Substitutions in a nanobody designed against protein p60

The target is protein p60 from Actinomycetota.

Target sequence: MSRSSTRHAVSTKSSSNRSYSSSKPAAGGVLGIAASLSGIYYVYGGSTPAGFDCSGFTSYVFRQVGISLPRTAAGQQAAATRVSSPQPGDLVFFGYPAYHVGIYAGNGMMYDSPTTGKTTGLHKIWSSNVTYGRP

Starting nanobody, numbered sequentially rather than by an antibody scheme: EVQLVESGGGLVQAGGSLRLFCAASGFTVSSYIMAWLRQAPGKRREWVALIFITGITDYADSVKDRFTISRDNAKNTVSLQMNSLKPEDTAIYFCARYASVTGPLWGQGTQVTVSS

The predicted pose of the binder on its target:
């Protein structure tokens, strides 16, 4: 199931084992984790490496850098700080309330778990109806 | 040829321990996220444990504090130490390599049966 007591309860491994965990770990940390989890099929309700839905993917990735996100895309949108000039590592939200979410990778691209039959990976942001938030 | 072969499964009494091994060929285990998943009869495959390239590990809540994933870069293997086994841990256990456009690479699996 989801992470119990979070992997970050072990300070040497998750929050204090590297200065990167205690400083805003660069967008590269989140993006590196997201890239490493490419090729995993979309599973409705999925939130583990066995399969992810859109917000399950973003929650799993951010948990690895010590950041807990709400489980739903709409929840993640509501909790994030809205930004007008996104940076790689920010969340990209589709619609309001959001029906889809990904991790902005720069240059109109994101990492996401798109939909049934597709896999996680680096994908184009397909809509102009998006907003950006910083978790 | 890229391949994963699991071993170490078997029959064990509840409360017992087993260690599973995953031998990789055709790639270096330390260059990928490696994981263990399992599938019980009539159930979906579920994730058990994962080790990142950095060596950081993560576990499903149901096995946390009982199972330990590790890798041996010199032998190019990944292992899963399973302690305090329960009947609900009965499943085929699969080793997986992540970070591929074509999806995770899977082994053939090894059966673990925990009798009550």
């Amino acid at each position: 199931m989801s992470r119990s007591s979070t992997r970050h309860a072990v300070s040497t491994k998750s929050s204090s084992n590297r200065s990167y965990s205690s400083s805003k770990p660069a967008a590269g940390g989140v993006l590196g984790i997201a890239a490493s989890l490419s090729g995993i099929y979309y599973v409705y309700g999925g939130s583990t490496p066995a399969g992810f839905d859109c917000s399950g993917f973003t929650s799993y990735v951010f948990r690895q850098v010590g950041i807990s996100l709400p489980r739903t895309a709409a929840g993640q949108q509501a909790a994030a700080t809205r930004v007008s000039s996104p940076q790689p590592g920010d969340l990209v939200f589709f619609g309001y309330p959001a029906y889809h979410v990904g991790i902005y990778a720069g240059n109109g691209m994101m990492y996401d778990s798109p939909t049934t039959g597709k896999t996680t990976g680096l994908h184009k942001i397909w809509s102009s109806n998006v907003t950006y938030g910083r978790p | 040829e890229v391949q994963l072969v699991e071993s170490g499964g078997g029959l064990v009494q509840a409360g017992g321990s087993l260690r599973l091994f995953c031998a990789a060929s055709g790639f270096t285990v330390s260059s990928y996220i490696m994981a263990w998943l399992r599938q019980a009869p009539g159930k979906r495959r579920e994730w058990v444990a994962l080790i990142f390239i950095t060596g950081i590990t993560d576990y499903a809540d149901s096995v946390k504090d009982r199972f330990t994933i590790s890798r041996d870069n010199a032998k190019n293997t990944v292992s899963l130490q399973m302690n305090s086994l329960k009947p609900e841990d009965t499943a085929i256990y699969f080793c997986a390599r992540y970070a591929s456009v074509t999806g995770p690479l899977w082994g053939q699996g090894t059966q673990v049966t925990v009798s009550s």

Every structure and binding outcome described here is a computational prediction, not a laboratory measurement.

1. The first mutant carries Pro104→Tyr in the nanobody's CDR3, where the proline only grazes Gly39 and Ile40 in a target loop. Predicted binding is reduced relative to the starting design, which remains the incumbent, or best design so far. The mutant has no reliable placement on the target, so its contacts cannot be read. One possibility is that an aromatic ring is too bulky to sit so near the loop.

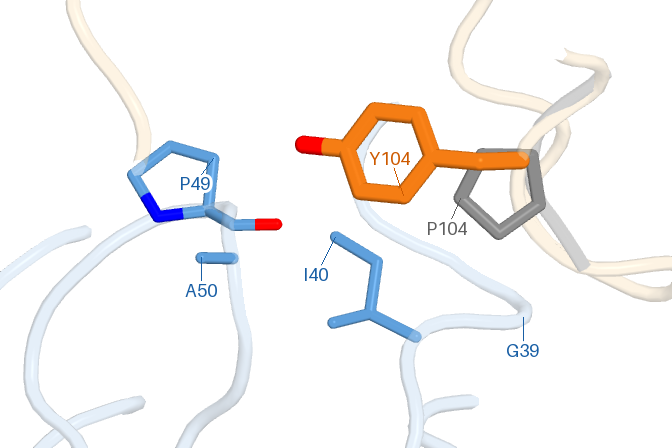
Pro104→Tyr is overlaid on the earlier pose near target Gly39, Ile40, Pro49 and Ala50, with the old side chain gray, the new one orange and target residues blue. Dashes in these pictures mark polar contacts in a single prediction; the description keeps to bonds found in a majority of the models.

2. Thr57→Ala shortens a CDR2 residue that has no consistent contact with the target. Predicted binding is essentially unchanged, and the substitution is not kept. Ala57 likewise stays clear of the target. The pose moves, letting the nanobody's Trp47 pack against target Ala50 and its Ala99 form a backbone hydrogen bond with target Ser38, but these additions bring no evident advantage.

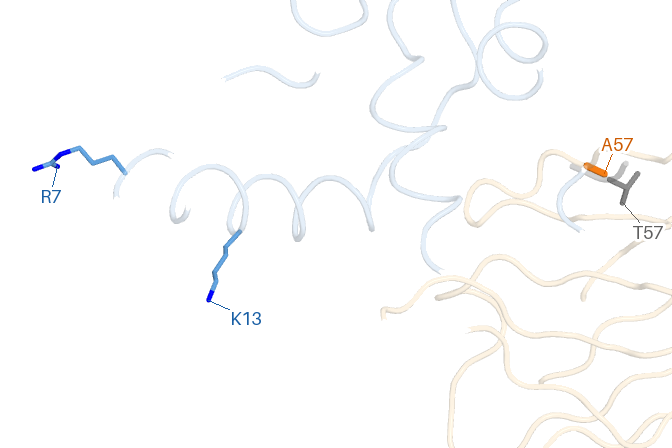
Thr57→Ala is shown with target Arg7 and Lys13.

3. Ala99→Gly/Pro104→Ala alters CDR3 at positions that touch the target only lightly, Ala99 at Ser36 and Ser38, and Pro104 at Gly39 and Ile40. The pair is expected to help, and this mutant becomes the incumbent. In an adjusted pose, Gly99 bonds backbone to backbone with target Ser38, Ala104 does the same with Gly39, and the nanobody's Trp47 reaches target Ala50. Glycine allows more backbone conformations, while replacing proline frees an amide NH for hydrogen bonding. Either may help CDR3 lie along the target loop, but their contributions cannot be separated.

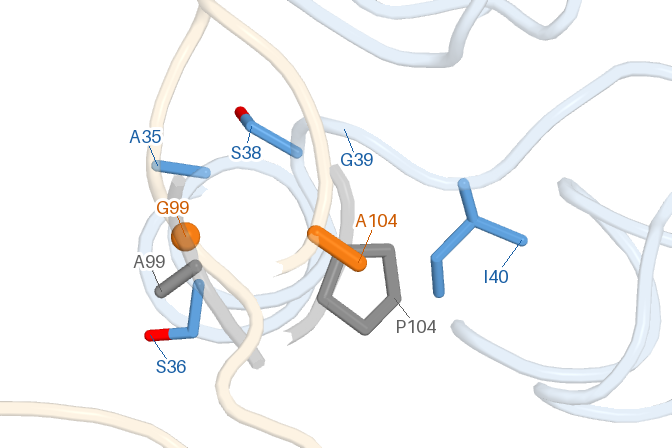
Ala99→Gly/Pro104→Ala is shown with target Ala35, Ser36, Ser38, Gly39 and Ile40.

4. Gly103→Glu adds a charged side chain to a CDR3 position that just brushes target Gly39. The mutant ranks worse than the incumbent and is set aside. Glu103 packs against target Tyr41 as the pose changes. That contact may be too little to repay the loss of glycine's flexibility, or the cost of bringing a carboxylate to the interface without a charged partner.

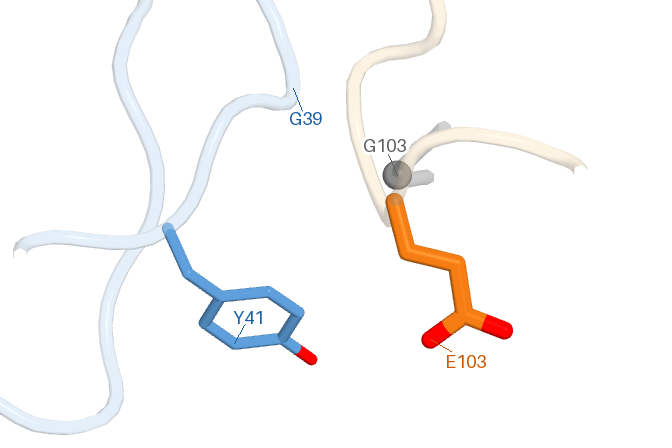
Gly103→Glu is shown with target Gly39 and Tyr41.

5. Phe52→Tyr adds a hydroxyl group to a CDR2 ring that rests against Gln64 in a target helix. The result is a large predicted loss, and the incumbent stands. No dependable pose emerges. The size of the effect suggests that the site suits phenylalanine closely, with little room or no hydrogen-bonding partner for a polar group at the ring's tip.

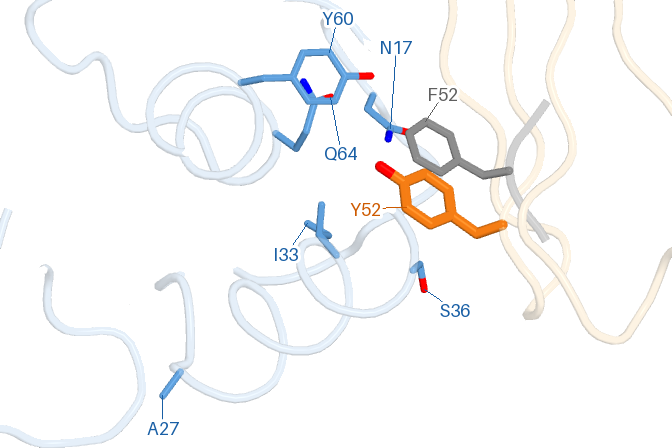
Phe52→Tyr is shown with target residues including Ile33, Ser36, Tyr60 and Gln64.

6. Val101→Ala trims a CDR3 side chain in marginal contact with target Thr119. Predicted binding is improved, so Ala101 joins Gly99 and Ala104 in a new incumbent. The alanine is just as marginal against Thr119, but the nanobody repositions and its Thr54, in CDR2, now packs against target Ala27. The local contacts do not explain the gain, which may come indirectly from a change in how CDR3 settles.

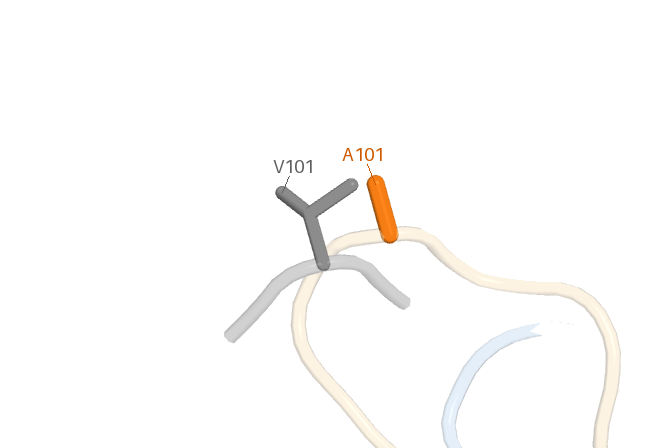
Val101→Ala is shown with no target residue near enough to be drawn.

7. Phe52→Ile puts a branched aliphatic side chain in place of the CDR2 ring that lies against target Gln64. This is expected to hurt greatly, and Phe52 stays. The mutant cannot be placed on the target with any certainty. Taken with the tyrosine result, this suggests that neither hydrophobicity nor aromaticity is enough alone: the site appears to favor a flat, wholly nonpolar ring.

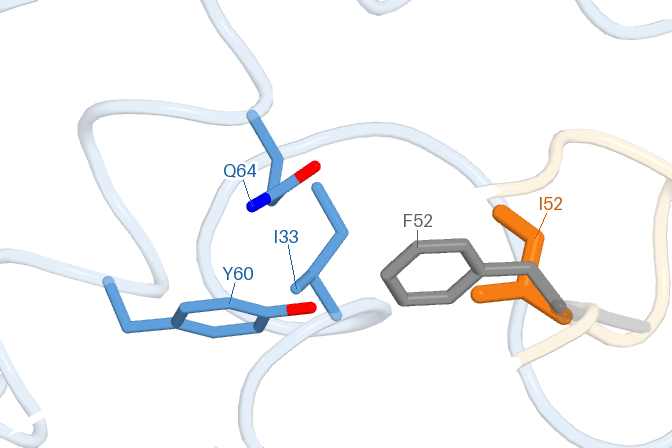
Phe52→Ile is overlaid on the earlier pose near target Ile33, Tyr60 and Gln64.

8. Ser31→Val replaces a small polar residue in CDR1 that makes no lasting contact with the target. The mutant ranks about level with the incumbent and is not adopted. Although the pose moves, Val31 also finds no regular partner. Added hydrophobic surface probably offers little where there is nothing to bury it against.

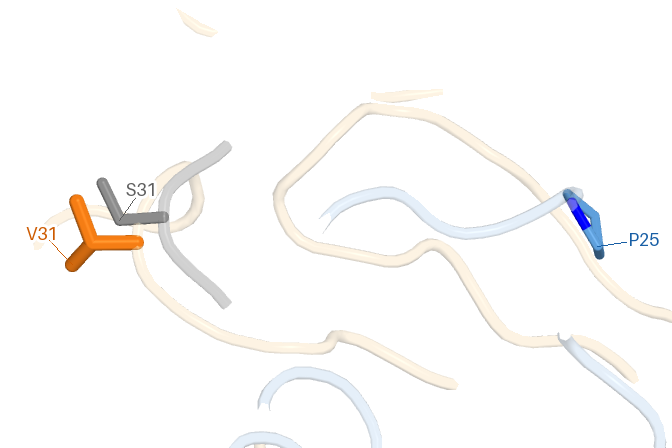
Ser31→Val is shown with target Pro25.

9. Asp58→Val/Tyr98→Ile changes CDR2 and CDR3 together. Asp58 hydrogen-bonds to target Tyr60 and packs against it, while Tyr98 lies against target Ile40 and Pro49 and hydrogen-bonds to the Pro49 backbone. Predicted binding is sharply reduced, and neither substitution is retained. The mutant adopts no well-defined pose. Valine and isoleucine side chains cannot form hydrogen bonds, so lost polar anchoring is a plausible cause, though the damage cannot be assigned to either position.

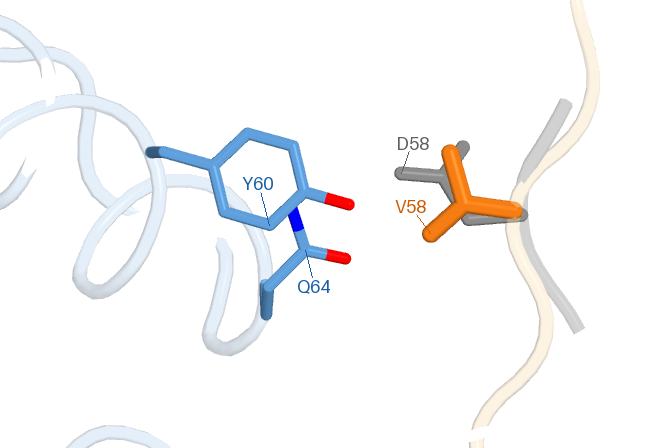
Asp58→Val is shown with target Tyr60 and Gln64.

10. In Ser31→Ile/Thr54→Phe, the CDR1 serine has no regular target partner, and the CDR2 threonine packs against Ala27 in a target loop. The mutant ranks far worse, leaving the incumbent in place. Ile31 remains out of contact, whereas Phe54 meets target Pro25 as well as Ala27. In the altered pose, the nanobody's Ile56 packs against target Lys24 and its Asp58 forms a salt bridge with target Arg63. These added contacts do not account for the loss. The tolerance of valine at position 31 casts some suspicion on the bulky Phe54, but neither substitution is tested alone.

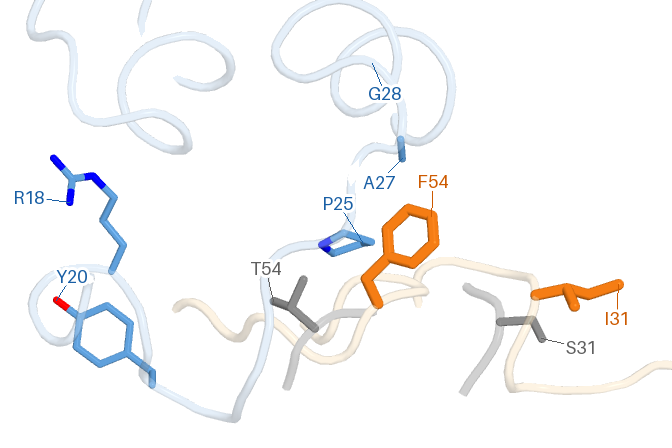
Ser31→Ile/Thr54→Phe is shown with target residues including Pro25, Ala27 and Gly28.

11. Ile33→Ala shrinks a CDR1 side chain that packs against Ser36 and Leu37 in a target helix. A large predicted gain follows, and the mutant becomes the incumbent. Ala33 keeps the contact with Ser36 but gives up Leu37. As the pose readjusts, the nanobody's Phe52 takes up packing against target Leu37, and its Ile53 reaches target Ala27. The isoleucine probably stood in the way, so that removing its bulk lets CDR2 fit more closely against the target.

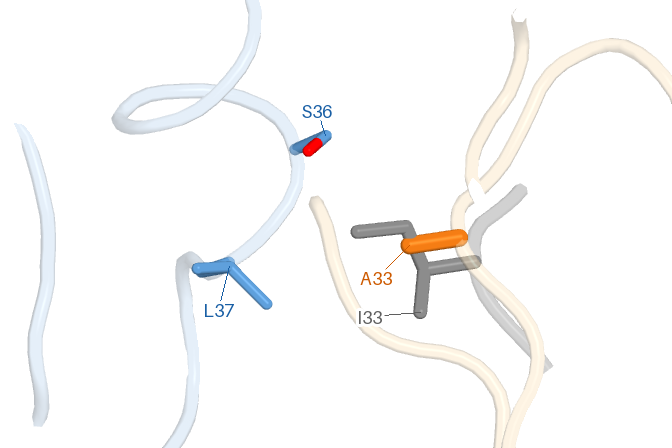
Ile33→Ala is shown with target Ser36 and Leu37.

12. Tyr98→Met replaces the CDR3 ring that now packs against target Leu37, Ile40 and Pro49 and hydrogen-bonds to the Pro49 backbone. The substitution is expected to hurt and is dropped. Met98 retains only the Ile40 contact, and the nanobody's Asp58 stops packing against target Tyr60. Methionine is hydrophobic but lacks both the broad face and the hydroxyl of tyrosine, which together seem to let one residue span this nonpolar patch and anchor to its backbone.

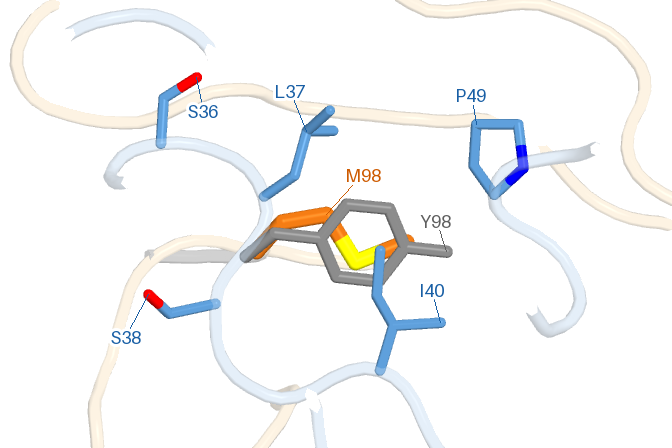
Tyr98→Met is shown with target Ser36, Leu37, Ser38, Ile40 and Pro49.

13. Leu50→Phe/Ala104→Val enlarges a CDR2 residue that packs against target Leu37 and a CDR3 residue whose backbone bonds to target Gly39. Predicted binding falls steeply, and the incumbent is kept. No trustworthy pose is found. Crowding at either site could be responsible. It would fit the earlier result with tyrosine at position 104, but this mutant does not distinguish between the sites.

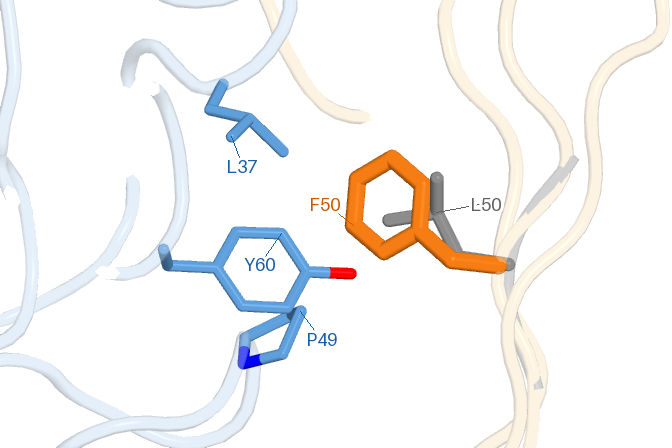
Leu50→Phe is overlaid on the earlier pose near target Leu37, Pro49 and Tyr60.

14. Leu50→Asn exchanges the CDR2 leucine lying against target Leu37 for a polar residue of similar size. The outcome is a predicted loss, so Leu50 stays. Asn50 hydrogen-bonds to target Tyr60, but the Leu37 contact disappears, as does the packing of the nanobody's Asp58 against Tyr60. The new bond apparently does not make up for the lost packing and the cost of drawing an amide out of water.

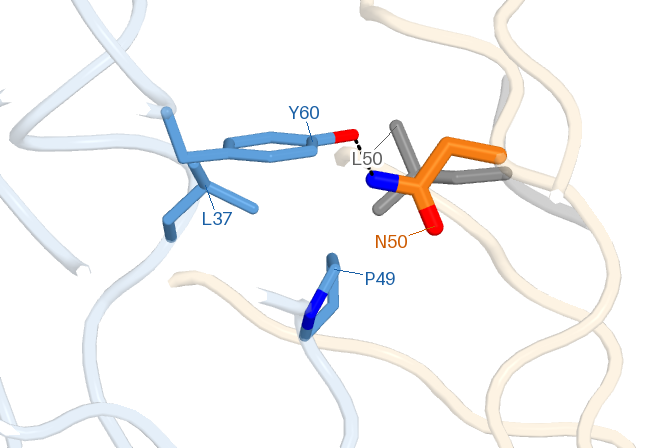
Leu50→Asn is shown with target Leu37, Pro49 and Tyr60.

15. Ser100→Thr adds a methyl group to a CDR3 residue that skims target Ser38 and Gly39. Predicted binding is about the same, and the incumbent retains its serine. Thr100 touches those residues just as lightly, suggesting that the methyl group neither fills a gap nor causes a clash.

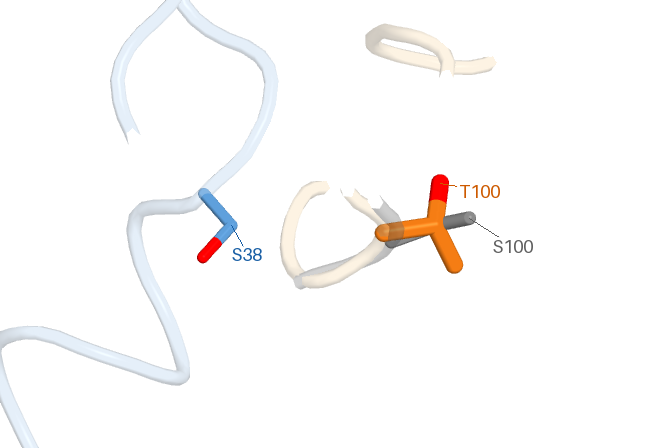
Ser100→Thr is shown with target Ser38.

The best design overall is mutant 11, which carries Ile33→Ala/Ala99→Gly/Val101→Ala/Pro104→Ala. It ranks far better than the starting nanobody, and its interface is predicted with confidence.

Final sequence: EVQLVESGGGLVQAGGSLRLFCAASGFTVSSYAMAWLRQAPGKRREWVALIFITGITDYADSVKDRFTISRDNAKNTVSLQMNSLKPEDTAIYFCARYGSATGALWGQGTQVTVSS

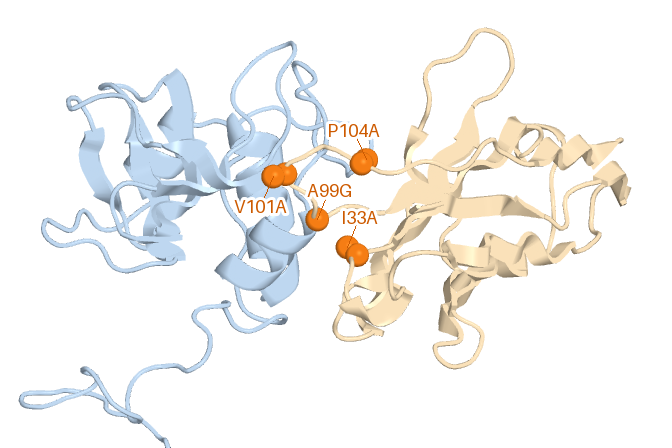
The whole final complex is shown with the target pale blue, the nanobody pale orange and the side chains that differ from the start as orange spheres.

Against this target, the predictions favor a nanobody that covers a largely nonpolar surface and secures it with hydrogen bonds. They prefer phenylalanine at nanobody position 52, against target Ile33, Leu37 and Gln64, and leucine at 50, against target Leu37. Tyrosine is favored at 98, where it spans target Leu37, Ile40 and Pro49 and bonds to the Pro49 backbone. The nanobody's Asp58 supplies polar anchoring to target Tyr60 and Gln64, although it is never varied alone. Further packing comes from its framework Trp47 and Leu37 on the target's Thr48 to Ala50 loop, and from its Ile53 and Thr54 on target Ala27.

Around these contacts, the predictions favor small residues: alanine at nanobody positions 33 and 101, glycine at 103, and the pairing of Gly99 with Ala104, whose backbones bond to target Ser36, Ser38 and Gly39. The modest changes tried alone at nanobody positions 31, 57 and 100 make little difference. The predictions argue against bulk at 33, 103 and 104, against losing the ring at 52 or 98, and against added polarity at 50 or 52, even when a substitution offers a new contact.